Biochemist: How does a minibinder cover exposed hydrophobic side chains while satisfying the charged and polar groups among them? That is the problem on this helix-turn-helix transcriptional regulator from Morganella.

Target: MTNKNIYISAQVGHRIRVIRKSLSISGKQLAQIVGISQQQISRYETGKTTIMVDTLVYISRALNVPVSELLPQHCDNLKTIS

Starting binder: MEDEESEEEEEIRKIIRELRELLEILEELRSRSEDNDEYKDYFDFLIRNLKEFLKELERVALVRAFRRSK

A model of the two together, with the target as the first chain:
């Protein structure tokens, strides 16, 4: 289950951080909402590990955005997803 | 007349439906990522992970429905 998509994971994590900061939510607050440690949030936001889809769903709900907003943008094929 | 689901059971079904839609999107993105193996691998990983998550949520929804029917 090792994932070597470090650059893509960093893109996803950076997106989470941007949205989180736009809502004035601290990493500690996001961790509390999602139910994981602040250290795990930091690892996700810096791309140190790939975020499982169940965790992506929880994060997207905590940030009040669709999961599609967190997906990586390779070809810019994701304009709107409900 | 009390065979209707709770609000929590309705929320789980809604999440399942939304995740099935997400699966379709991920499969489309994978198919459009043939120019980049890293993106294909990433989407393959998410698709596998999402299918496992859906299987678990559908199991939970089935168990709740079974308990309610008793």
């Amino acid at each position: 289950m090792t994932n070597k998509n470090i650059y893509i994971s960093a893109q996803v994590g950076h997106r989470i951080r941007v949205i989180r900061k736009s809502l004035s939510i601290s990493g500690k607050q996001l961790a509390q909402i999602v139910g994981i440690s602040q250290q795990q949030i930091s690892r996700y936001e810096t791309g140190k590990t790939t975020i499982m889809v169940d965790t992506l769903v929880y994060i997207s709900r905590a940030l009040n955005v669709p999961v599609s907003e967190l997906l990586p943008q390779h070809c810019d094929n994701l304009k709107t997803i409900s | 007349m009390e065979d209707e689901e709770s609000e929590e059971e309705e929320e789980i079904r809604k999440i399942i439906r939304e995740l099935r839609e997400l699966l379709e999107i991920l499969e489309e993105l994978r198919s459009r990522s043939e120019d980049n193996d890293e993106y294909k691998d990433y989407f393959d990983f998410l698709i596998r992970n999402l299918k496992e998550f859906l299987k678990e949520l559908e199991r939970v929804a089935l168990v709740r429905a079974f308990r309610r029917s008793k």

Structural biologist: The binder begins by laying two helices across the target's helices and loops. Every structure and binding verdict here comes from computation, not experiment. Each variant is built on, and compared with, the incumbent, the best design so far.

Biochemist: Is binding gained or reduced with Phe43Tyr?

Structural biologist: Reduced, in the prediction. Phe43, on the binder's second helix, rests against target Pro72; with tyrosine, the binder cannot be placed reliably. A hydroxyl may suit that nonpolar contact poorly.

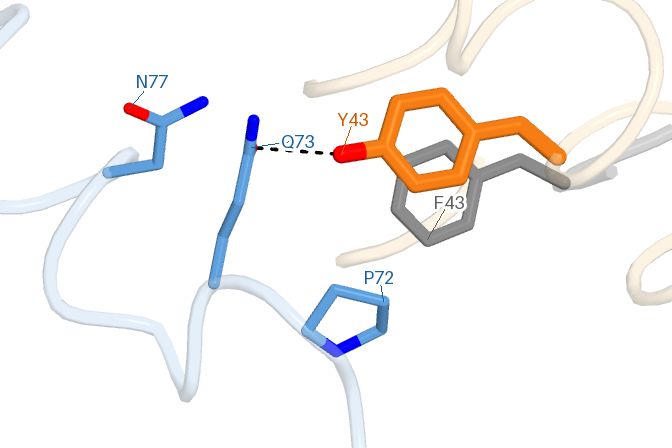
Phe43Tyr, with the old side chain gray, the new one orange, and target Pro72, Gln73 and Asn77 blue. Only one of the repeated predictions is pictured each time, with dashes for its possible hydrogen bonds; only those that persist from model to model count as bonds in the text.

Biochemist: Would you keep or drop the variant with Leu23Tyr, Glu28Arg and Leu50Ala?

Structural biologist: Keep it as the incumbent; predicted binding improves. First-helix positions 23 and 28 make no lasting target contact before or after. Second-helix Ala50 retains leucine's contact with target Val53, and binder Tyr39 gains target Gln73. Alanine may allow closer seating, but no mutation is isolated.

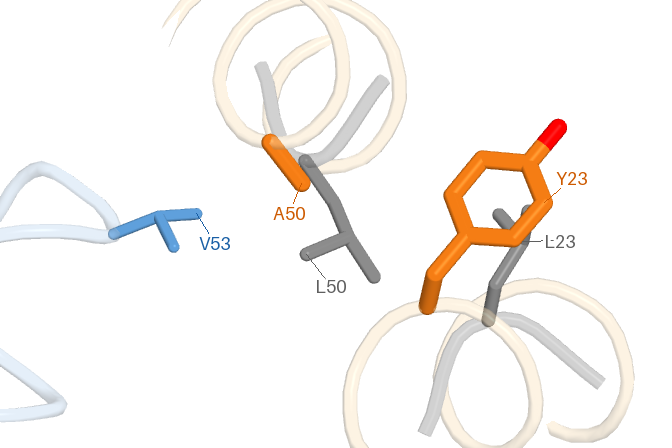
Leu50Ala and Leu23Tyr, shown with target Val53.

Biochemist: By your best estimate, does Tyr42Leu strengthen, weaken or preserve binding?

Structural biologist: Weakens it greatly, by this estimate. Second-helix Tyr42 lies against target Ile8, Thr50 and Pro72. Leucine leaves no dependable docking, perhaps because it cannot span them as a ring does.

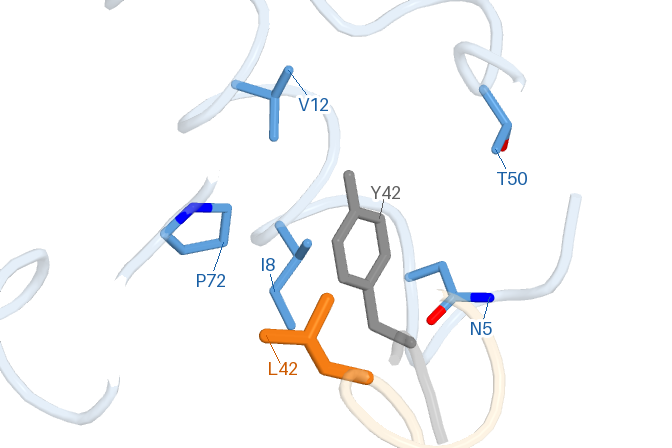
Tyr42Leu, with target Ile8, Thr50 and Pro72.

Biochemist: What do Glu11Asn and Ala50His do to affinity?

Structural biologist: Lower it sharply, as modelled. First-helix position 11 loses its salt bridge to target Arg61. His50 still meets target Val53, but binder Asn49 loses its packing and backbone hydrogen bond there. Lost charge and crowding could both contribute.

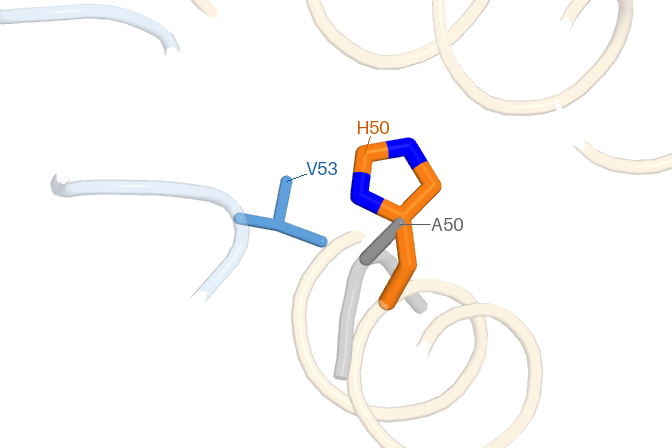
Ala50His, with target Val53.

Biochemist: How do Asn36His, Tyr39Thr and Ala50Met alter recognition?

Structural biologist: Predicted recognition worsens greatly, with no trustworthy arrangement. In the incumbent, loop Asn36 touches target His74, and Ala50 target Val53. Second-helix Tyr39 covers target Ile8, Pro72, Gln73 and His74 and hydrogen-bonds to target Gln11. Threonine probably lacks that reach, though any of these mutations could matter.

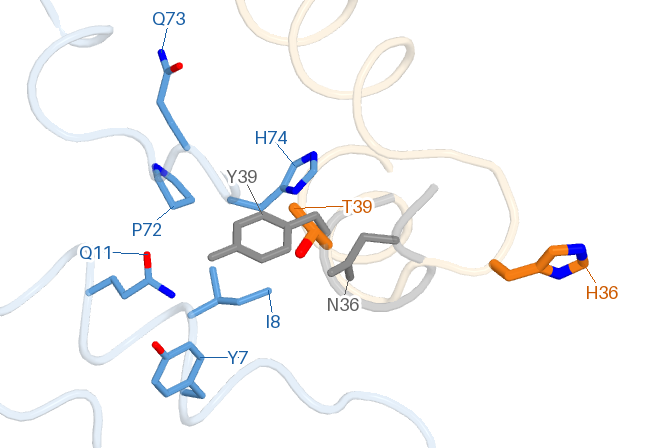
Tyr39Thr and Asn36His overlaid on the incumbent's pose, with target Ile8, Gln11 and His74.

Biochemist: Is binding gained or reduced with Glu18Tyr and Asn49Arg?

Structural biologist: Much reduced, by prediction, and the placement becomes uncertain. First-helix Glu18 pairs with target Arg61, while second-helix Asn49 contacts target Met52 and Val53, hydrogen-bonding to the latter's backbone. Tyrosine lacks the charge, and arginine is probably too long for that bond.

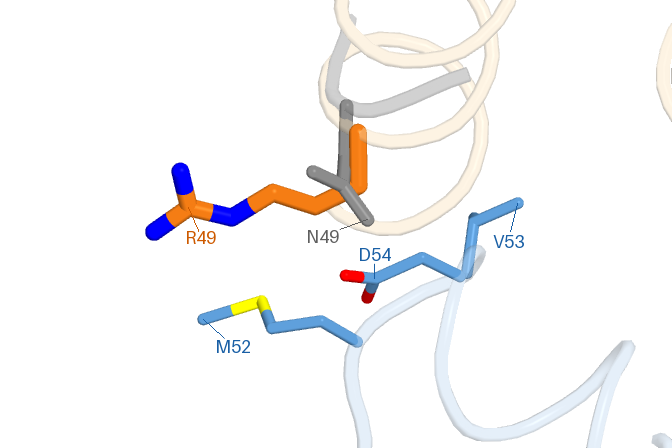
Asn49Arg overlaid on the incumbent's pose, with target Met52, Val53 and Asp54.

Biochemist: Would you keep Leu29Met, Arg32Leu and Asp35Tyr?

Structural biologist: Either way; predicted binding hardly shifts, so the incumbent stays. On the first helix, Met29 still meets target Leu71, and Leu32 trades a graze of target His74 for contact with Asn77. Binder loop position 35 brushes target Asp76 instead of His74. Binder Lys14 nears the like-charged target Arg61, and Tyr39 loses target Gln73. Gains and losses may cancel.

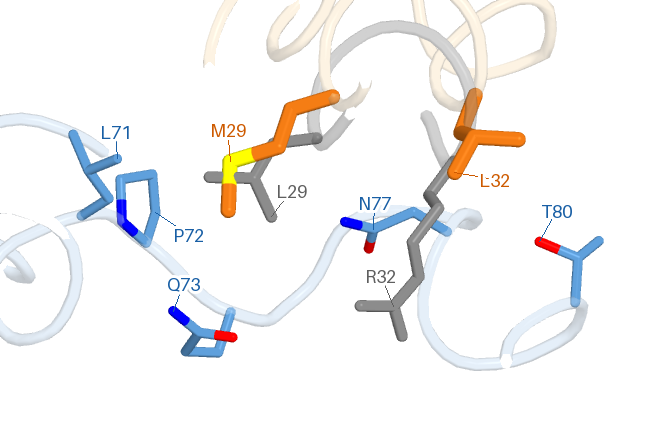
Arg32Leu and Leu29Met, with target Leu71 and Asn77.

Biochemist: What is your estimate for Arg32His, Glu38Tyr and Tyr39His?

Structural biologist: Computed binding weakens. His32 reaches target Cys75. Second-helix position 38, previously touching only target Lys4, adds Asn5 and Ile8, plus hydrogen bonds to the Lys4 and Asn5 backbone. But His39 retains only target Ile8, and Tyr42 leaves target Pro72, losses that apparently outweigh the gains.

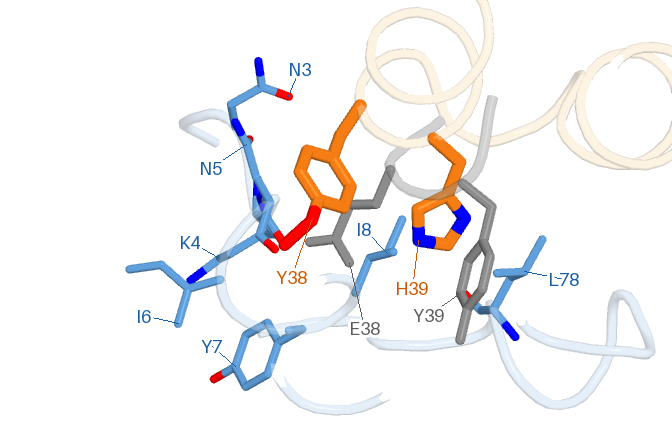
Tyr39His and Glu38Tyr, with target Lys4, Asn5 and Ile8.

Biochemist: What do Tyr39Trp and Phe43Tyr do to affinity?

Structural biologist: Lower it, in the prediction. Trp39 touches target Ile8, Gln11 and Pro72, but loses Gln73, His74 and the hydrogen bond. Tyr43 only skims target Pro72, and Tyr42 loses it. Phe43Tyr is unfavorable alone, so tryptophan's share is unclear.

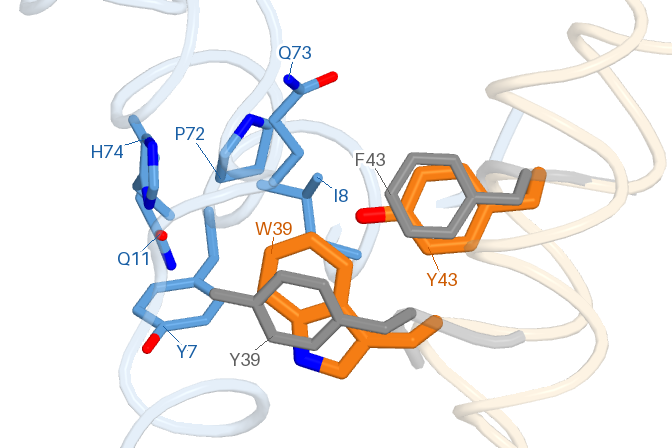
Tyr39Trp and Phe43Tyr, with target Ile8, Gln11 and Pro72.

Biochemist: How do Ile25Val and Phe43Asn alter recognition?

Structural biologist: Modelled recognition worsens severely, leaving no reliable fit. First-helix Ile25 only grazes target Ser68 and Leu71, so I suspect the swap of a ring for a small amide against target Pro72, though the mutations aren't separated.

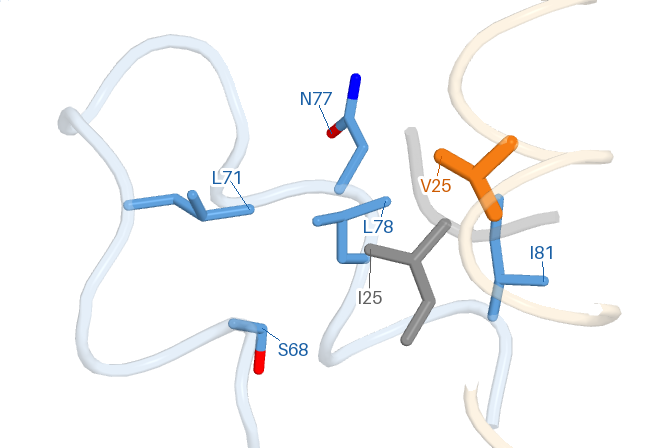
Ile25Val, with target Ser68 and Leu71.

Biochemist: Is binding gained or reduced with Asn49Ile?

Structural biologist: Greatly reduced, as computed, with no convincing complex. Isoleucine's side chain cannot replace asparagine's hydrogen bond to the backbone of target Val53, which suggests that this bond helps position the binder.

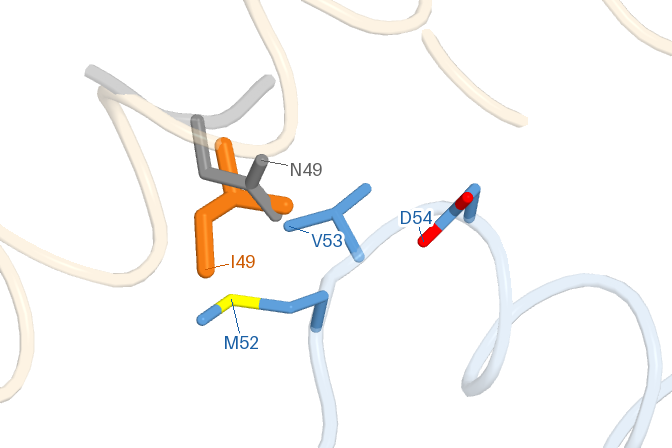
Asn49Ile overlaid on the incumbent's pose, with target Met52, Val53 and Asp54.

Biochemist: Would you keep Glu11Pro, Ile15Val and Glu18Gln?

Structural biologist: Drop them; predicted binding suffers badly, and the docking is unresolved. Both glutamates form salt bridges with target Arg61, while Ile15 brushes target Val57 and Arg61. The variant removes both charges, and proline may also distort the first helix.

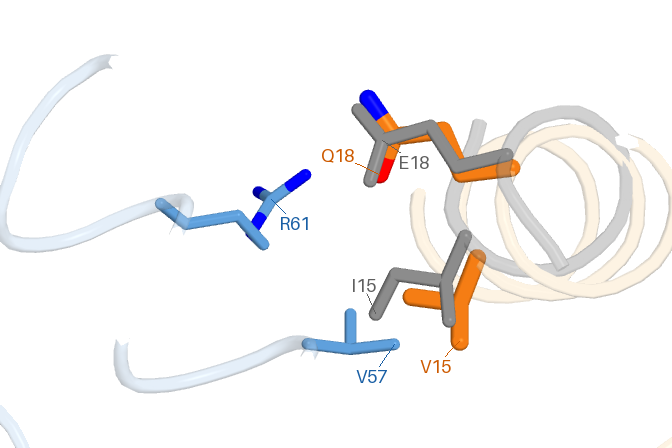
Ile15Val and Glu18Gln overlaid on the incumbent's pose, with target Val57 and Arg61.

Biochemist: Does Phe53Ala strengthen, weaken or preserve binding?

Structural biologist: Strengthens it, by this estimate, giving a new incumbent. Second-helix Phe53 presses against target Asp54, an awkward partner for a nonpolar ring. Alanine just grazes target Val53, but binder Glu18 now meets target Val57, and Leu19 target Val53. Removing bulk seemingly lets the first helix settle closer.

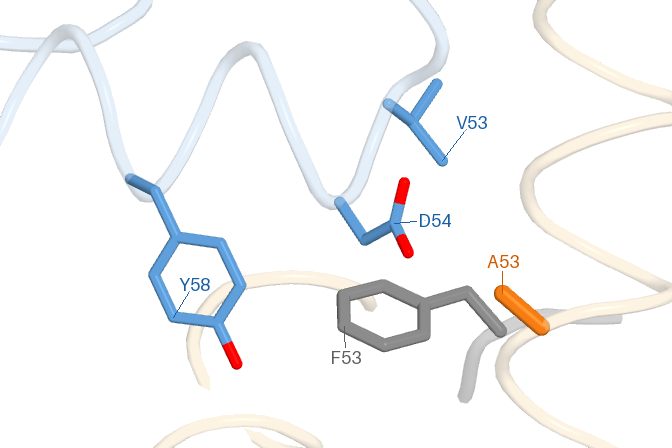
Phe53Ala, with target Val53, Asp54 and Tyr58.

Biochemist: What do Ile15Leu and Leu29Phe do to affinity?

Structural biologist: Raise it substantially, as modelled, and this variant becomes the incumbent. Ile15 only skims target Tyr58 and Arg61, whereas Leu15 nestles against Val57 and Tyr58, perhaps because it branches farther from the backbone. Phe29 keeps the contact with target Leu71, offering a broader face. The credit belongs to the pair.

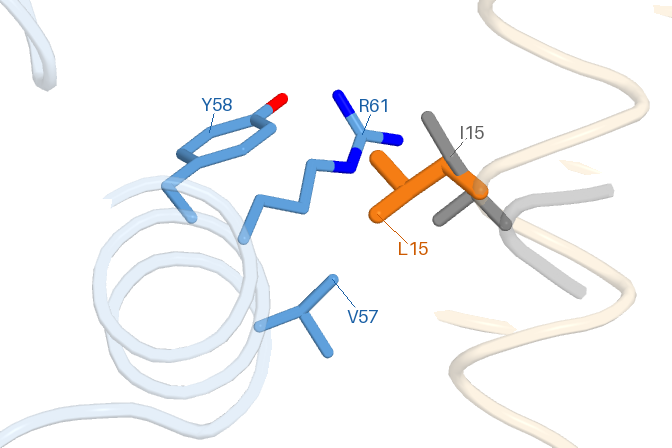
Ile15Leu, with target Val57, Tyr58 and Arg61.

Biochemist: How do Arg32Glu and Tyr39Asn alter recognition?

Structural biologist: Predicted recognition worsens greatly. Position 32 loses a faint touch on target Lys79, and Asn39 holds only target Ile8. Binder Tyr42 and Phe43 leave target Pro72, and Asp35 loses its hydrogen bond to target His74. New contacts, Leu19 with target Val57 and Tyr42 with target Thr50, apparently cannot offset releasing that loop.

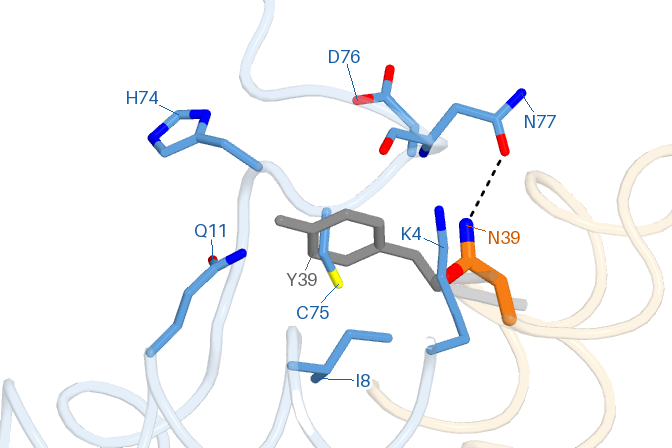
Tyr39Asn, with target Ile8, Gln11 and His74.

Biochemist: Is binding gained or reduced with Glu56Arg?

Structural biologist: Neither; predicted binding is about unchanged, and the incumbent stays. Neither side chain at this second-helix position steadily contacts the target, which probably explains why reversing the charge is tolerated.

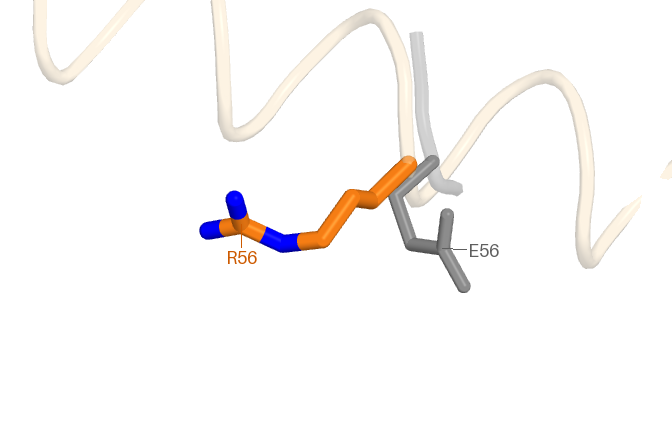
Glu56Arg, with no target residue near enough to draw.

Biochemist: Would you keep Leu15Phe and Glu18Val?

Structural biologist: Drop them; computed binding suffers heavily, with no clear placement. Phenylalanine may crowd target Val57 and Tyr58, where leucine fits. Glu18 touches target Val57 and pairs with Arg61, and valine cannot supply that charge. Either could be responsible.

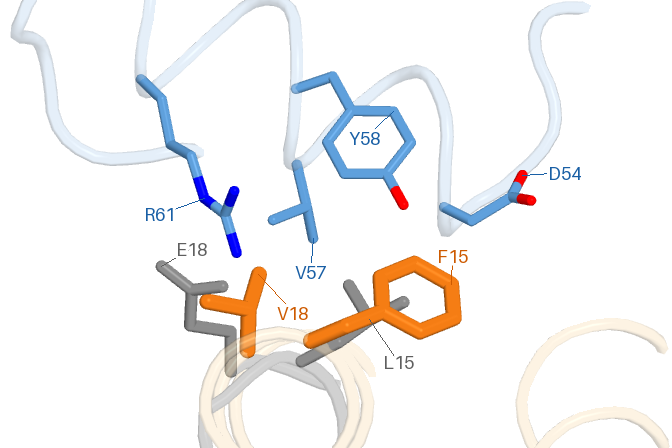
Leu15Phe and Glu18Val overlaid on the incumbent's pose, with target Val57, Tyr58 and Arg61.

Biochemist: What is your estimate for Phe29Ile and Tyr39Val?

Structural biologist: Predicted binding weakens. Ile29 still meets target Leu71, but binder Leu26 loses it. Val39 keeps target Ile8 and adds Cys75, giving up tyrosine's other partners. Binder Asp35 loses target His74 and Tyr42 loses target Pro72, again suggesting that Tyr39 helps hold this loop.

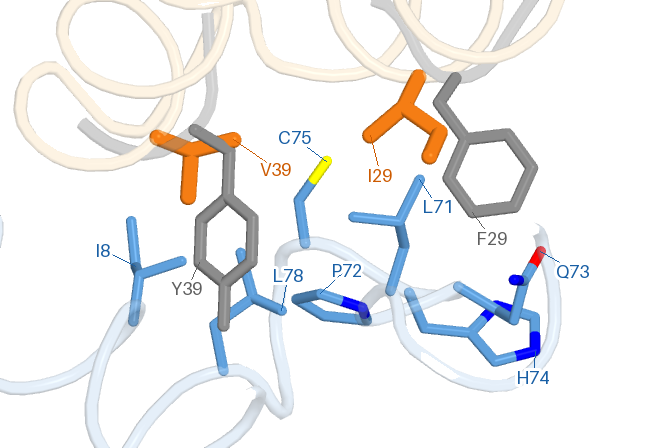
Tyr39Val and Phe29Ile, with target Ile8, Leu71, Pro72 and Cys75.

Biochemist: Which design is best overall?

Structural biologist: The one carrying Ile15Leu, Leu23Tyr, Glu28Arg, Leu29Phe, Leu50Ala and Phe53Ala. Its interface is confidently modelled, and its predicted binding is far better than the start's.

Final binder: MEDEESEEEEEIRKLIRELRELYEILERFRSRSEDNDEYKDYFDFLIRNAKEALKELERVALVRAFRRSK

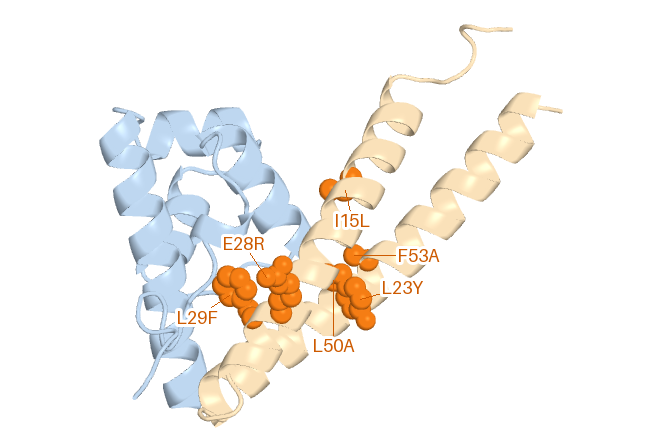
The final complex, target pale blue and binder pale orange, with side chains that differ from the start as orange spheres.

Biochemist: So what does this target want from a binder?

Structural biologist: The predictions favor aromatic binder residues Tyr39, Tyr42 and Phe43 around target Pro72, with Tyr39 hydrogen-bonding to target Gln11, and Asn49 bonding to the backbone of target Val53. On the first helix, they favor glutamates at 11 and 18 facing target Arg61, Leu15 against target Val57 and Tyr58, and Phe29 against target Leu71, although that evidence comes from combined mutations.

They also favor little bulk near target Val53 and Asp54: alanine at binder position 53 and, less certainly, 50. They argue against shrinking the rings around target Pro72, adding polarity at binder position 43, replacing Asn49, or neutralizing those glutamates.